# Reading a minibinder interface on a glutamine amidotransferase domain

The binder covered a largely helical surface on the glutamine amidotransferase domain of GMP synthase from Lacticaseibacillus. One stretch of this surface offered leucine, proline and alanine among polar side chains. A second presented isoleucines and a leucine alongside positively charged arginine and lysine.

Target sequence: MLTLDVFQHADSEGPGSITAWAEANDVTLRLHRPDLGARIQLLNPADLDGVIVLGGPQSVNDDDAWLAAERIIIRSLIKLGRPVVGICLGAQQIVRALGAAVTPLAAGEYGRTLVADEAGNSIPVFQWHGEGMASLPGSTPLFHNAAQANQGFTYHKRTLGLQFHLEWSRADQAALAATRPGTAALSAAETEAAAALLNQLLTATIL

Starting binder, 76 residues: MRFYEELLQNEGLKAEVQEQLEKHAKKEGISVEELKEQLNEGIEKNDKGEEMKILIREDPEVIIHLAKYIRKKRNQ

The binder faced this surface with its fourth and fifth helices and the adjoining loops. Each trial made a mutation in the best design so far, called the reference, and was compared with it. All structures and changes in binding described here were computed, and none was checked by experiment.

## Trial 1: K48Q

Binder K48, in the loop before helix 4, rested against target A46 and lay near the like charge of target R82. With K48Q in place, the binder was predicted to fall far short of the reference.

No reliable bound arrangement emerged, and lysine was kept. Removing a positive charge near an arginine can relieve repulsion, but here the lysine apparently supplied something more valuable.

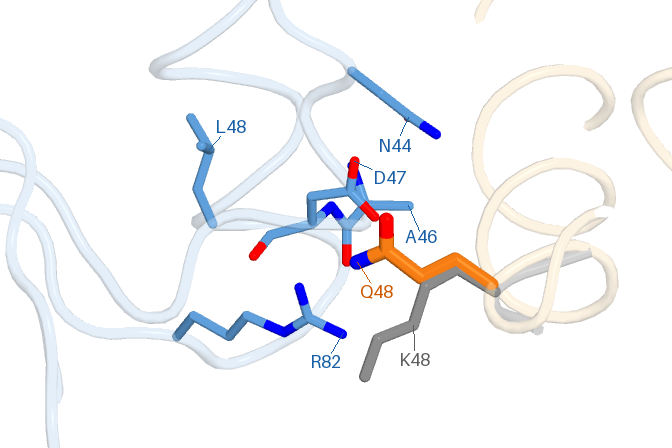
K48Q laid onto the reference pose, with the old side chain in gray, the new one in orange and target residues, including A46, D47 and R82, in blue. The close-ups each come from a single predicted structure, whose polar contacts are dashed; some don't hold up in repeat predictions, and the text doesn't count them.

## Trial 2: L55W

Binder L55, on helix 4, packed against target A46, S76 and L80. Owing to L55W, the modelled complex weakened greatly, and leucine stayed.

The variant could not be placed on the target with confidence. Tryptophan is hydrophobic too, but its broad, rigid ring may have been too large for the space that leucine occupied.

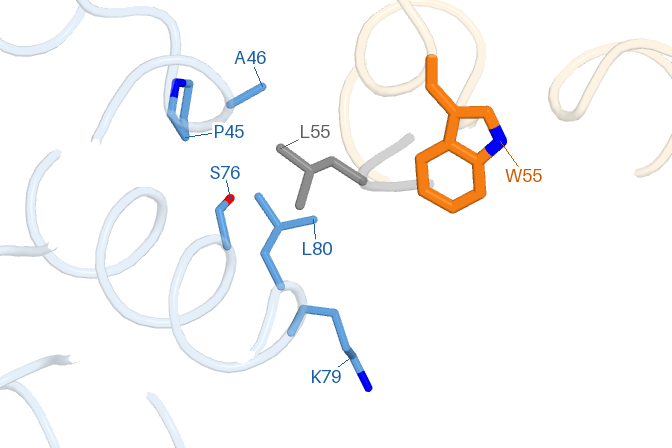
L55W overlaid on the reference pose beside target A46, S76 and L80.

## Trial 3: E58F

Binder E58, on helix 4, lay against target K79 and formed a salt bridge with it. The E58F variant was expected to bind far more weakly than the reference and was set aside.

Its position on the target was uncertain. Phenylalanine can lie along the carbon chain of a lysine but cannot form a salt bridge, so the loss of charge pairing is a plausible cause.

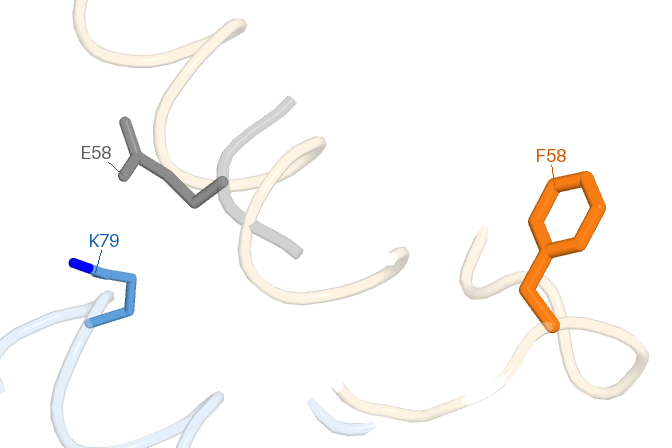
E58F superimposed on the reference pose next to target K79.

## Trial 4: L55N

This mutation put a polar amide in place of the binder leucine that touched target A46, S76 and L80. With L55N in place, the binder underperformed the reference by a wide predicted margin.

There was no dependable model of its contacts. Asparagine is close to leucine in size but is costly to bury without hydrogen-bond partners. Together with L55W, this suggested that the site needed both nonpolar character and a particular shape. Leucine was retained.

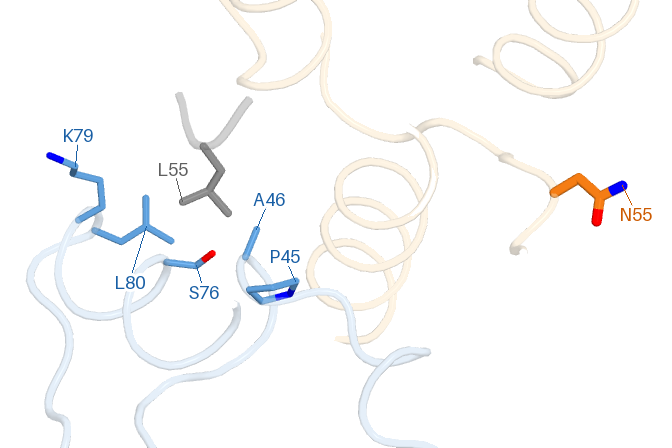
L55N laid onto the reference pose among target A46, S76 and L80.

## Trial 5: I54Q

Binder I54, on helix 4, made a hydrophobic contact with target L80. Owing to I54Q, the complex was predicted to strengthen, and this variant became the reference.

The glutamine only grazed target K79 and L80, so tighter packing did not explain the gain. The position may be partly exposed, in which case a flexible, polar side chain would suit it. Glutamine is also readily accommodated in a helix.

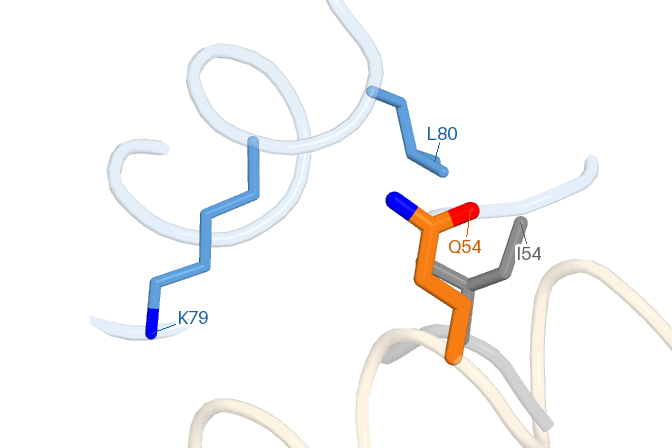
I54Q beside target K79 and L80.

## Trial 6: M52N

Binder M52, on helix 4, leaned on N44 in a target loop. The M52N variant was expected to show much weaker binding than the reference, so methionine stayed.

The new asparagine formed a hydrogen bond to target N44. Such a bond replaces others that both groups could make with water, and it probably did not repay the loss of methionine's long nonpolar surface.

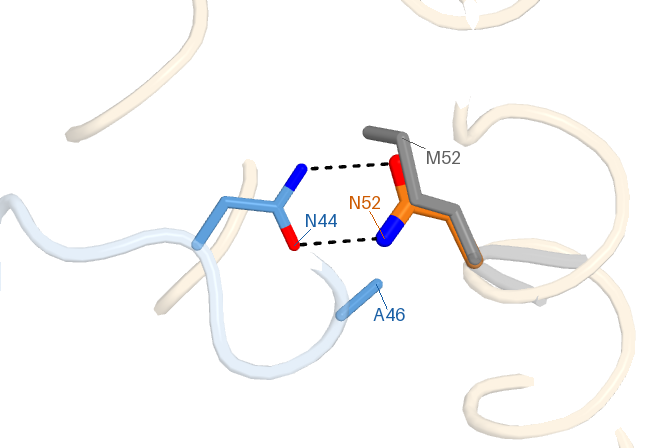
M52N with target N44 and A46.

## Trial 7: E51L

Binder E51, on helix 4, sat against target L80. With E51L in place, the binder roughly matched the reference in predicted binding, and the mutation was not carried forward.

Leucine reached both A46 and L80 of the target, while binder K48 gained a salt bridge with target D47. These additions brought no clear benefit, perhaps because they were offset by removing a negative charge near target R82.

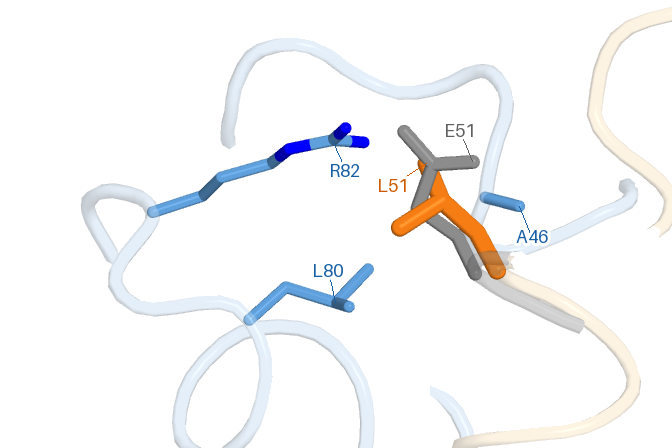
E51L near target A46, L80 and R82.

## Trial 8: K48V

Here a short, branched side chain replaced the binder lysine that lay on target A46, close to target R82. Owing to K48V, the computed complex weakened sharply, and the reference was unchanged.

No trustworthy binding geometry was obtained. Since neither glutamine nor valine could stand in for lysine, its reach or its charge may have mattered, possibly through attraction to nearby target D47.

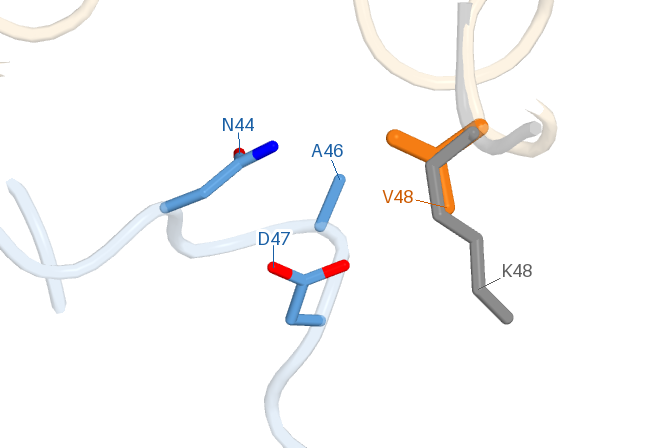
K48V overlaid on the reference pose with target N44, A46 and D47.

## Trial 9: D59W

Binder D59, in the loop between helices 4 and 5, formed salt bridges with target R75 and K79. The D59W variant was predicted to bind about on par with the reference and was not adopted.

Tryptophan spread across target I72, R75 and K79, and binder Q54 settled against target L80. Both aspartate salt bridges disappeared, as did the one between binder E61 and target R75. Added packing seems to have roughly balanced the lost charge pairing.

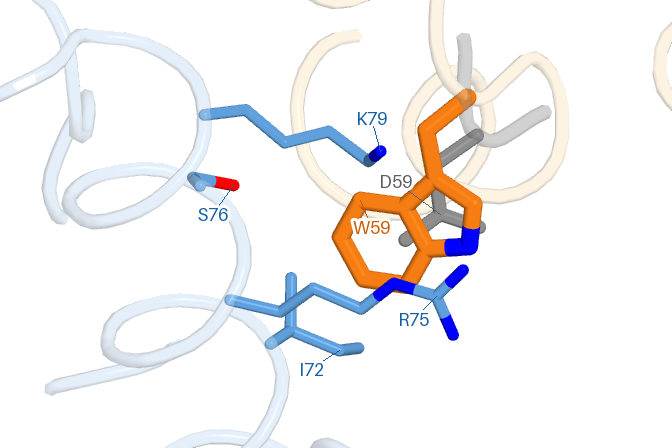
D59W with target I72, R75, S76 and K79.

## Trial 10: K72N

Binder K72, on helix 5, lay against target L42. With K72N in place, the binder was predicted to outperform the reference, and it became the new reference, carrying I54Q/K72N.

Asparagine touched the same leucine, so the contacts did not reveal the cause. One possibility is that a small, neutral, polar residue sat more comfortably than lysine near the positive charge of target R39.

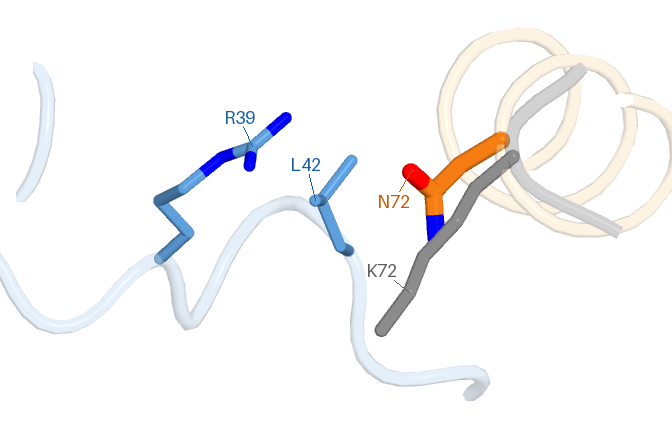
K72N beside target R39 and L42.

## Trial 11: I64S

Binder I64, on helix 5, had no lasting contact with the target. Owing to I64S, the modelled complex strengthened, and the mutation joined I54Q/K72N in the reference.

Serine made no steady contact either. Elsewhere, target K79 lost a backbone hydrogen bond with binder E58 and its salt bridge with binder D59. These changes did not account for the improvement, which may have arisen indirectly from how the binder's helices sat together.

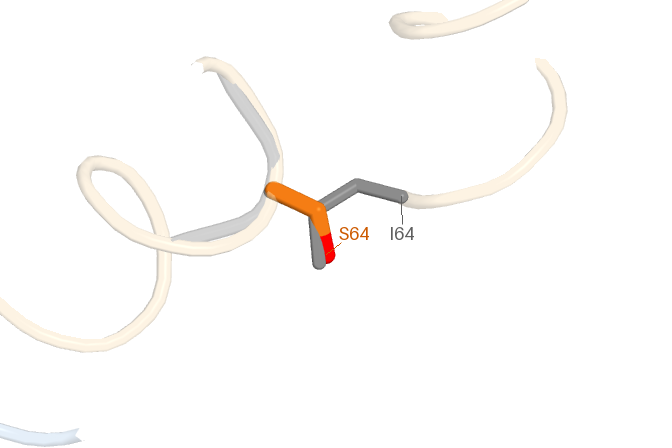
I64S on the binder, with no target residue close enough to be drawn.

## Trial 12: N72V

Binder N72, introduced in trial 10, rested on target L42. The N72V variant was expected to bind more weakly than the reference, so asparagine remained.

Valine kept the contact with target L42, yet pairing two hydrophobic side chains did not help. The position may favor a small polar group that can also face water, or valine's branching near the backbone may have fitted poorly.

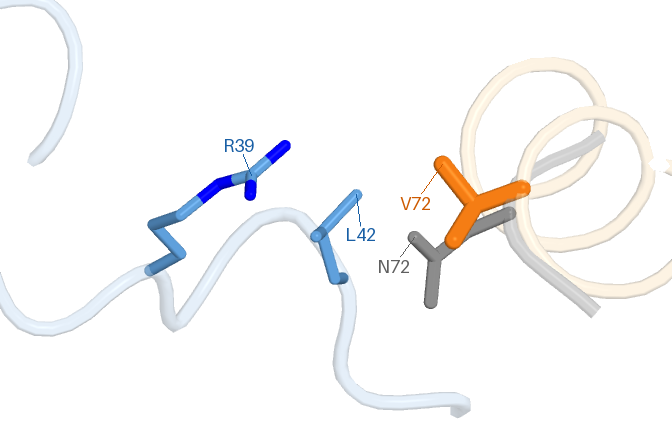
N72V beside target R39 and L42.

## Trial 13: N46Y

Binder N46, in the loop before helix 4, only brushed target N44. With N46Y in place, predicted binding fell far below that of the reference, and the mutation was dropped.

Tyrosine packed against target N44 and D47 and hydrogen-bonded to the latter. Binder K68 also gained contact with target Q41, but binder M52 lost its packing on target N44. The large ring may have displaced a more valuable contact, a reading consistent with M52N.

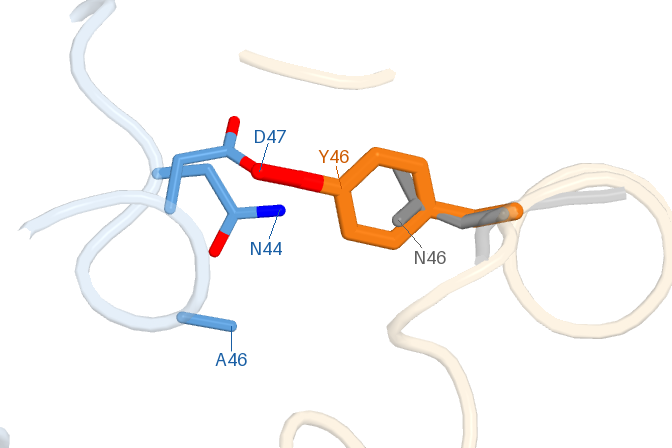
N46Y with target N44, A46 and D47.

## Trial 14: R74E

Binder R74, near the end of helix 5, made no persistent contact with the target. After R74E, the complex was predicted to hold together about as before, and the reference stood.

Glutamate likewise found no steady partner. The charge reversal probably lay too far from the target to matter much.

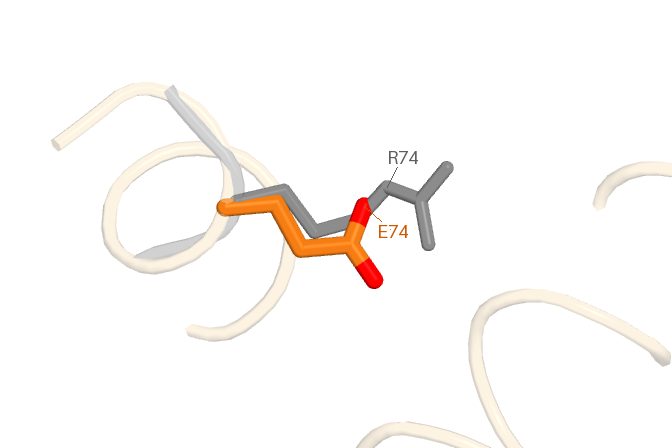
R74E on the binder, with no target residue near enough to be shown.

## Trial 15: Y69L

Binder Y69, on helix 5, packed against target N44. The Y69L variant was expected to show far weaker binding than the reference, and tyrosine was kept.

Leucine touched target L42, L43 and N44, but binder M52 again lost its hold on target N44. The aromatic ring may have helped to position this part of the interface. As with N46Y, touching more of the target did not make up for disturbing that arrangement.

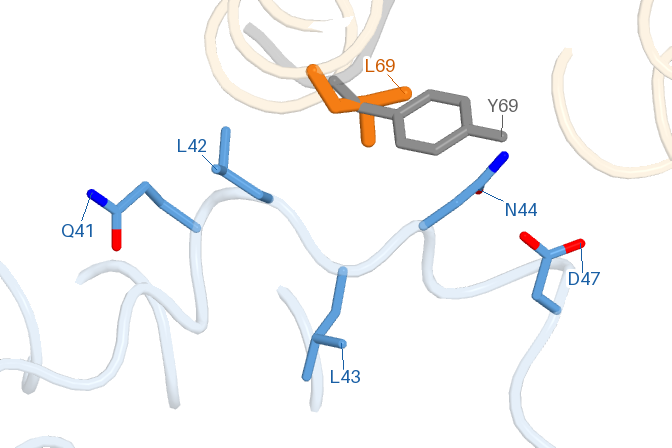
Y69L among target Q41, L42, L43, N44 and D47.

## Trial 16: E51Q

In the current reference, binder E51 lay on target L80 and formed a salt bridge with target R82. With E51Q in place, the binder was computed to be about level with the reference, so glutamate stayed.

Glutamine preserved the packing and gave up the salt bridge. Glutamate, leucine and glutamine all reached target L80 and fared similarly, which suggested that charge was dispensable at this position.

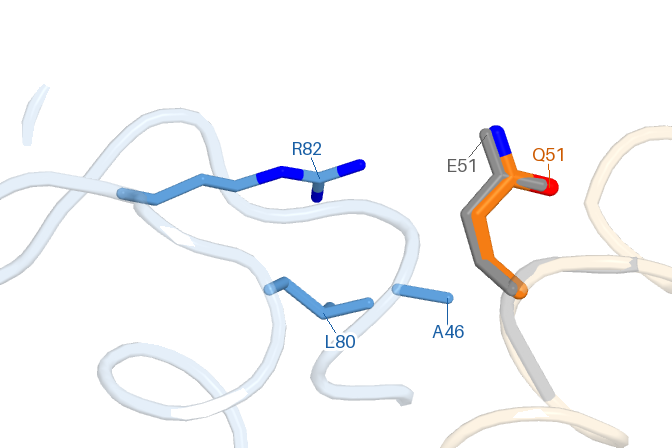
E51Q near target A46, L80 and R82.

## Trial 17: K48W

Binder K48 still rested on target A46 when it was exchanged for a large aromatic residue. Owing to K48W, the complex weakened greatly in the prediction, and lysine was retained.

The variant's placement remained unresolved. Polar, branched and aromatic replacements had all fared badly, and each lacked lysine's positive charge and long, flexible chain. The trials could not separate those two properties.

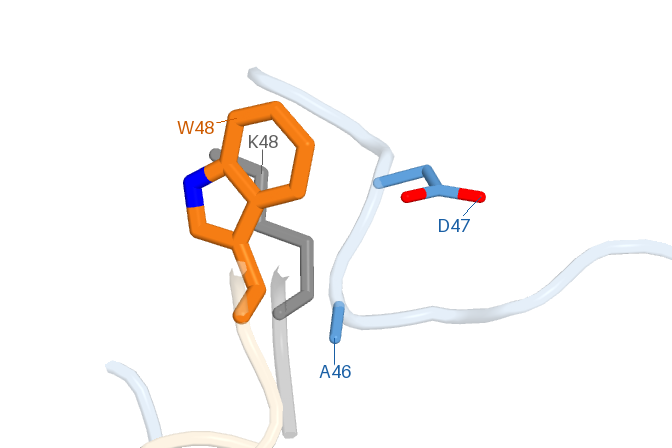
K48W superimposed on the reference pose beside target A46 and D47.

## Trial 18: V62L

Binder V62, on helix 5, made only glancing contact with target I72 and S76. The V62L variant was predicted to bind more weakly than the reference and was not kept.

Leucine touched those residues just as lightly, while binder H65 lost its packing against target I73. The extra bulk may have nudged the helix or the histidine without adding useful contact of its own.

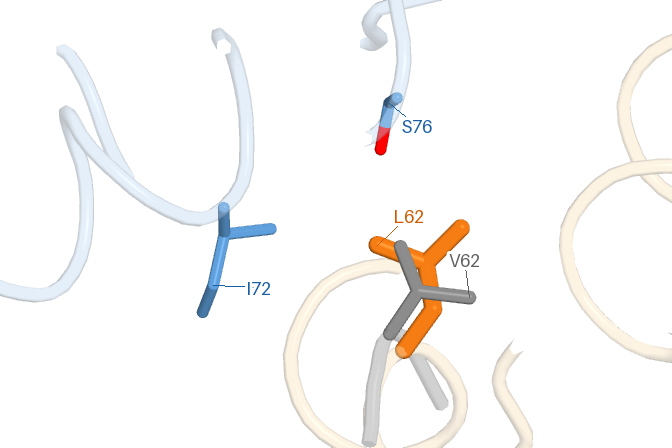
V62L beside target I72 and S76.

## The resulting design

The best design overall carried I54Q/I64S/K72N and was predicted to bind far better than the starting binder.

Final sequence: MRFYEELLQNEGLKAEVQEQLEKHAKKEGISVEELKEQLNEGIEKNDKGEEMKQLIREDPEVISHLAKYIRNKRNQ

Its interface was modelled with confidence. Binder Q54 formed a hydrogen bond to the backbone of target K79, and binder L55 packed against target S76 and L80. Binder H65 spanned both stretches of the surface, hydrogen-bonding to the backbone of target Q41 and L43 while resting against target Q41, P45, I72 and I73.

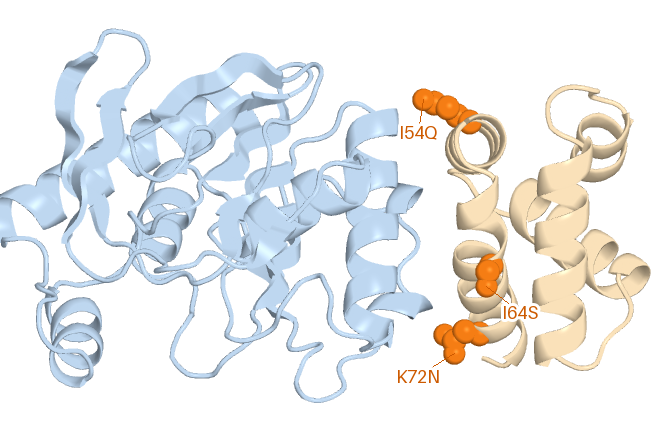
The whole final complex, with the target in pale blue, the binder in pale orange and the side chains of I54Q/I64S/K72N as orange spheres.

## What this target wants from a binder

The predictions favored a medium-sized hydrophobic residue, leucine, at binder position 55, and the packing of binder M52 and Y69 against target N44. They also favored lysine at binder position 48 and glutamate at 58, facing target K79. Every replacement tried at these positions carried a large predicted cost. Binder H65 appeared central in the structure, although it was never mutated.

Around these residues, the predictions preferred neutral polar side chains on the binder: glutamine at 54, asparagine at 72 and, away from direct contact, serine at 64. Binder positions 51, 59 and 74 tolerated the changes tried without clear gain.

The predictions argued against tryptophan or asparagine at binder position 55, tyrosine at 46, leucine at 62 and valine at 72. In particular, they disfavored new contacts that came at the expense of the methionine packing on target N44.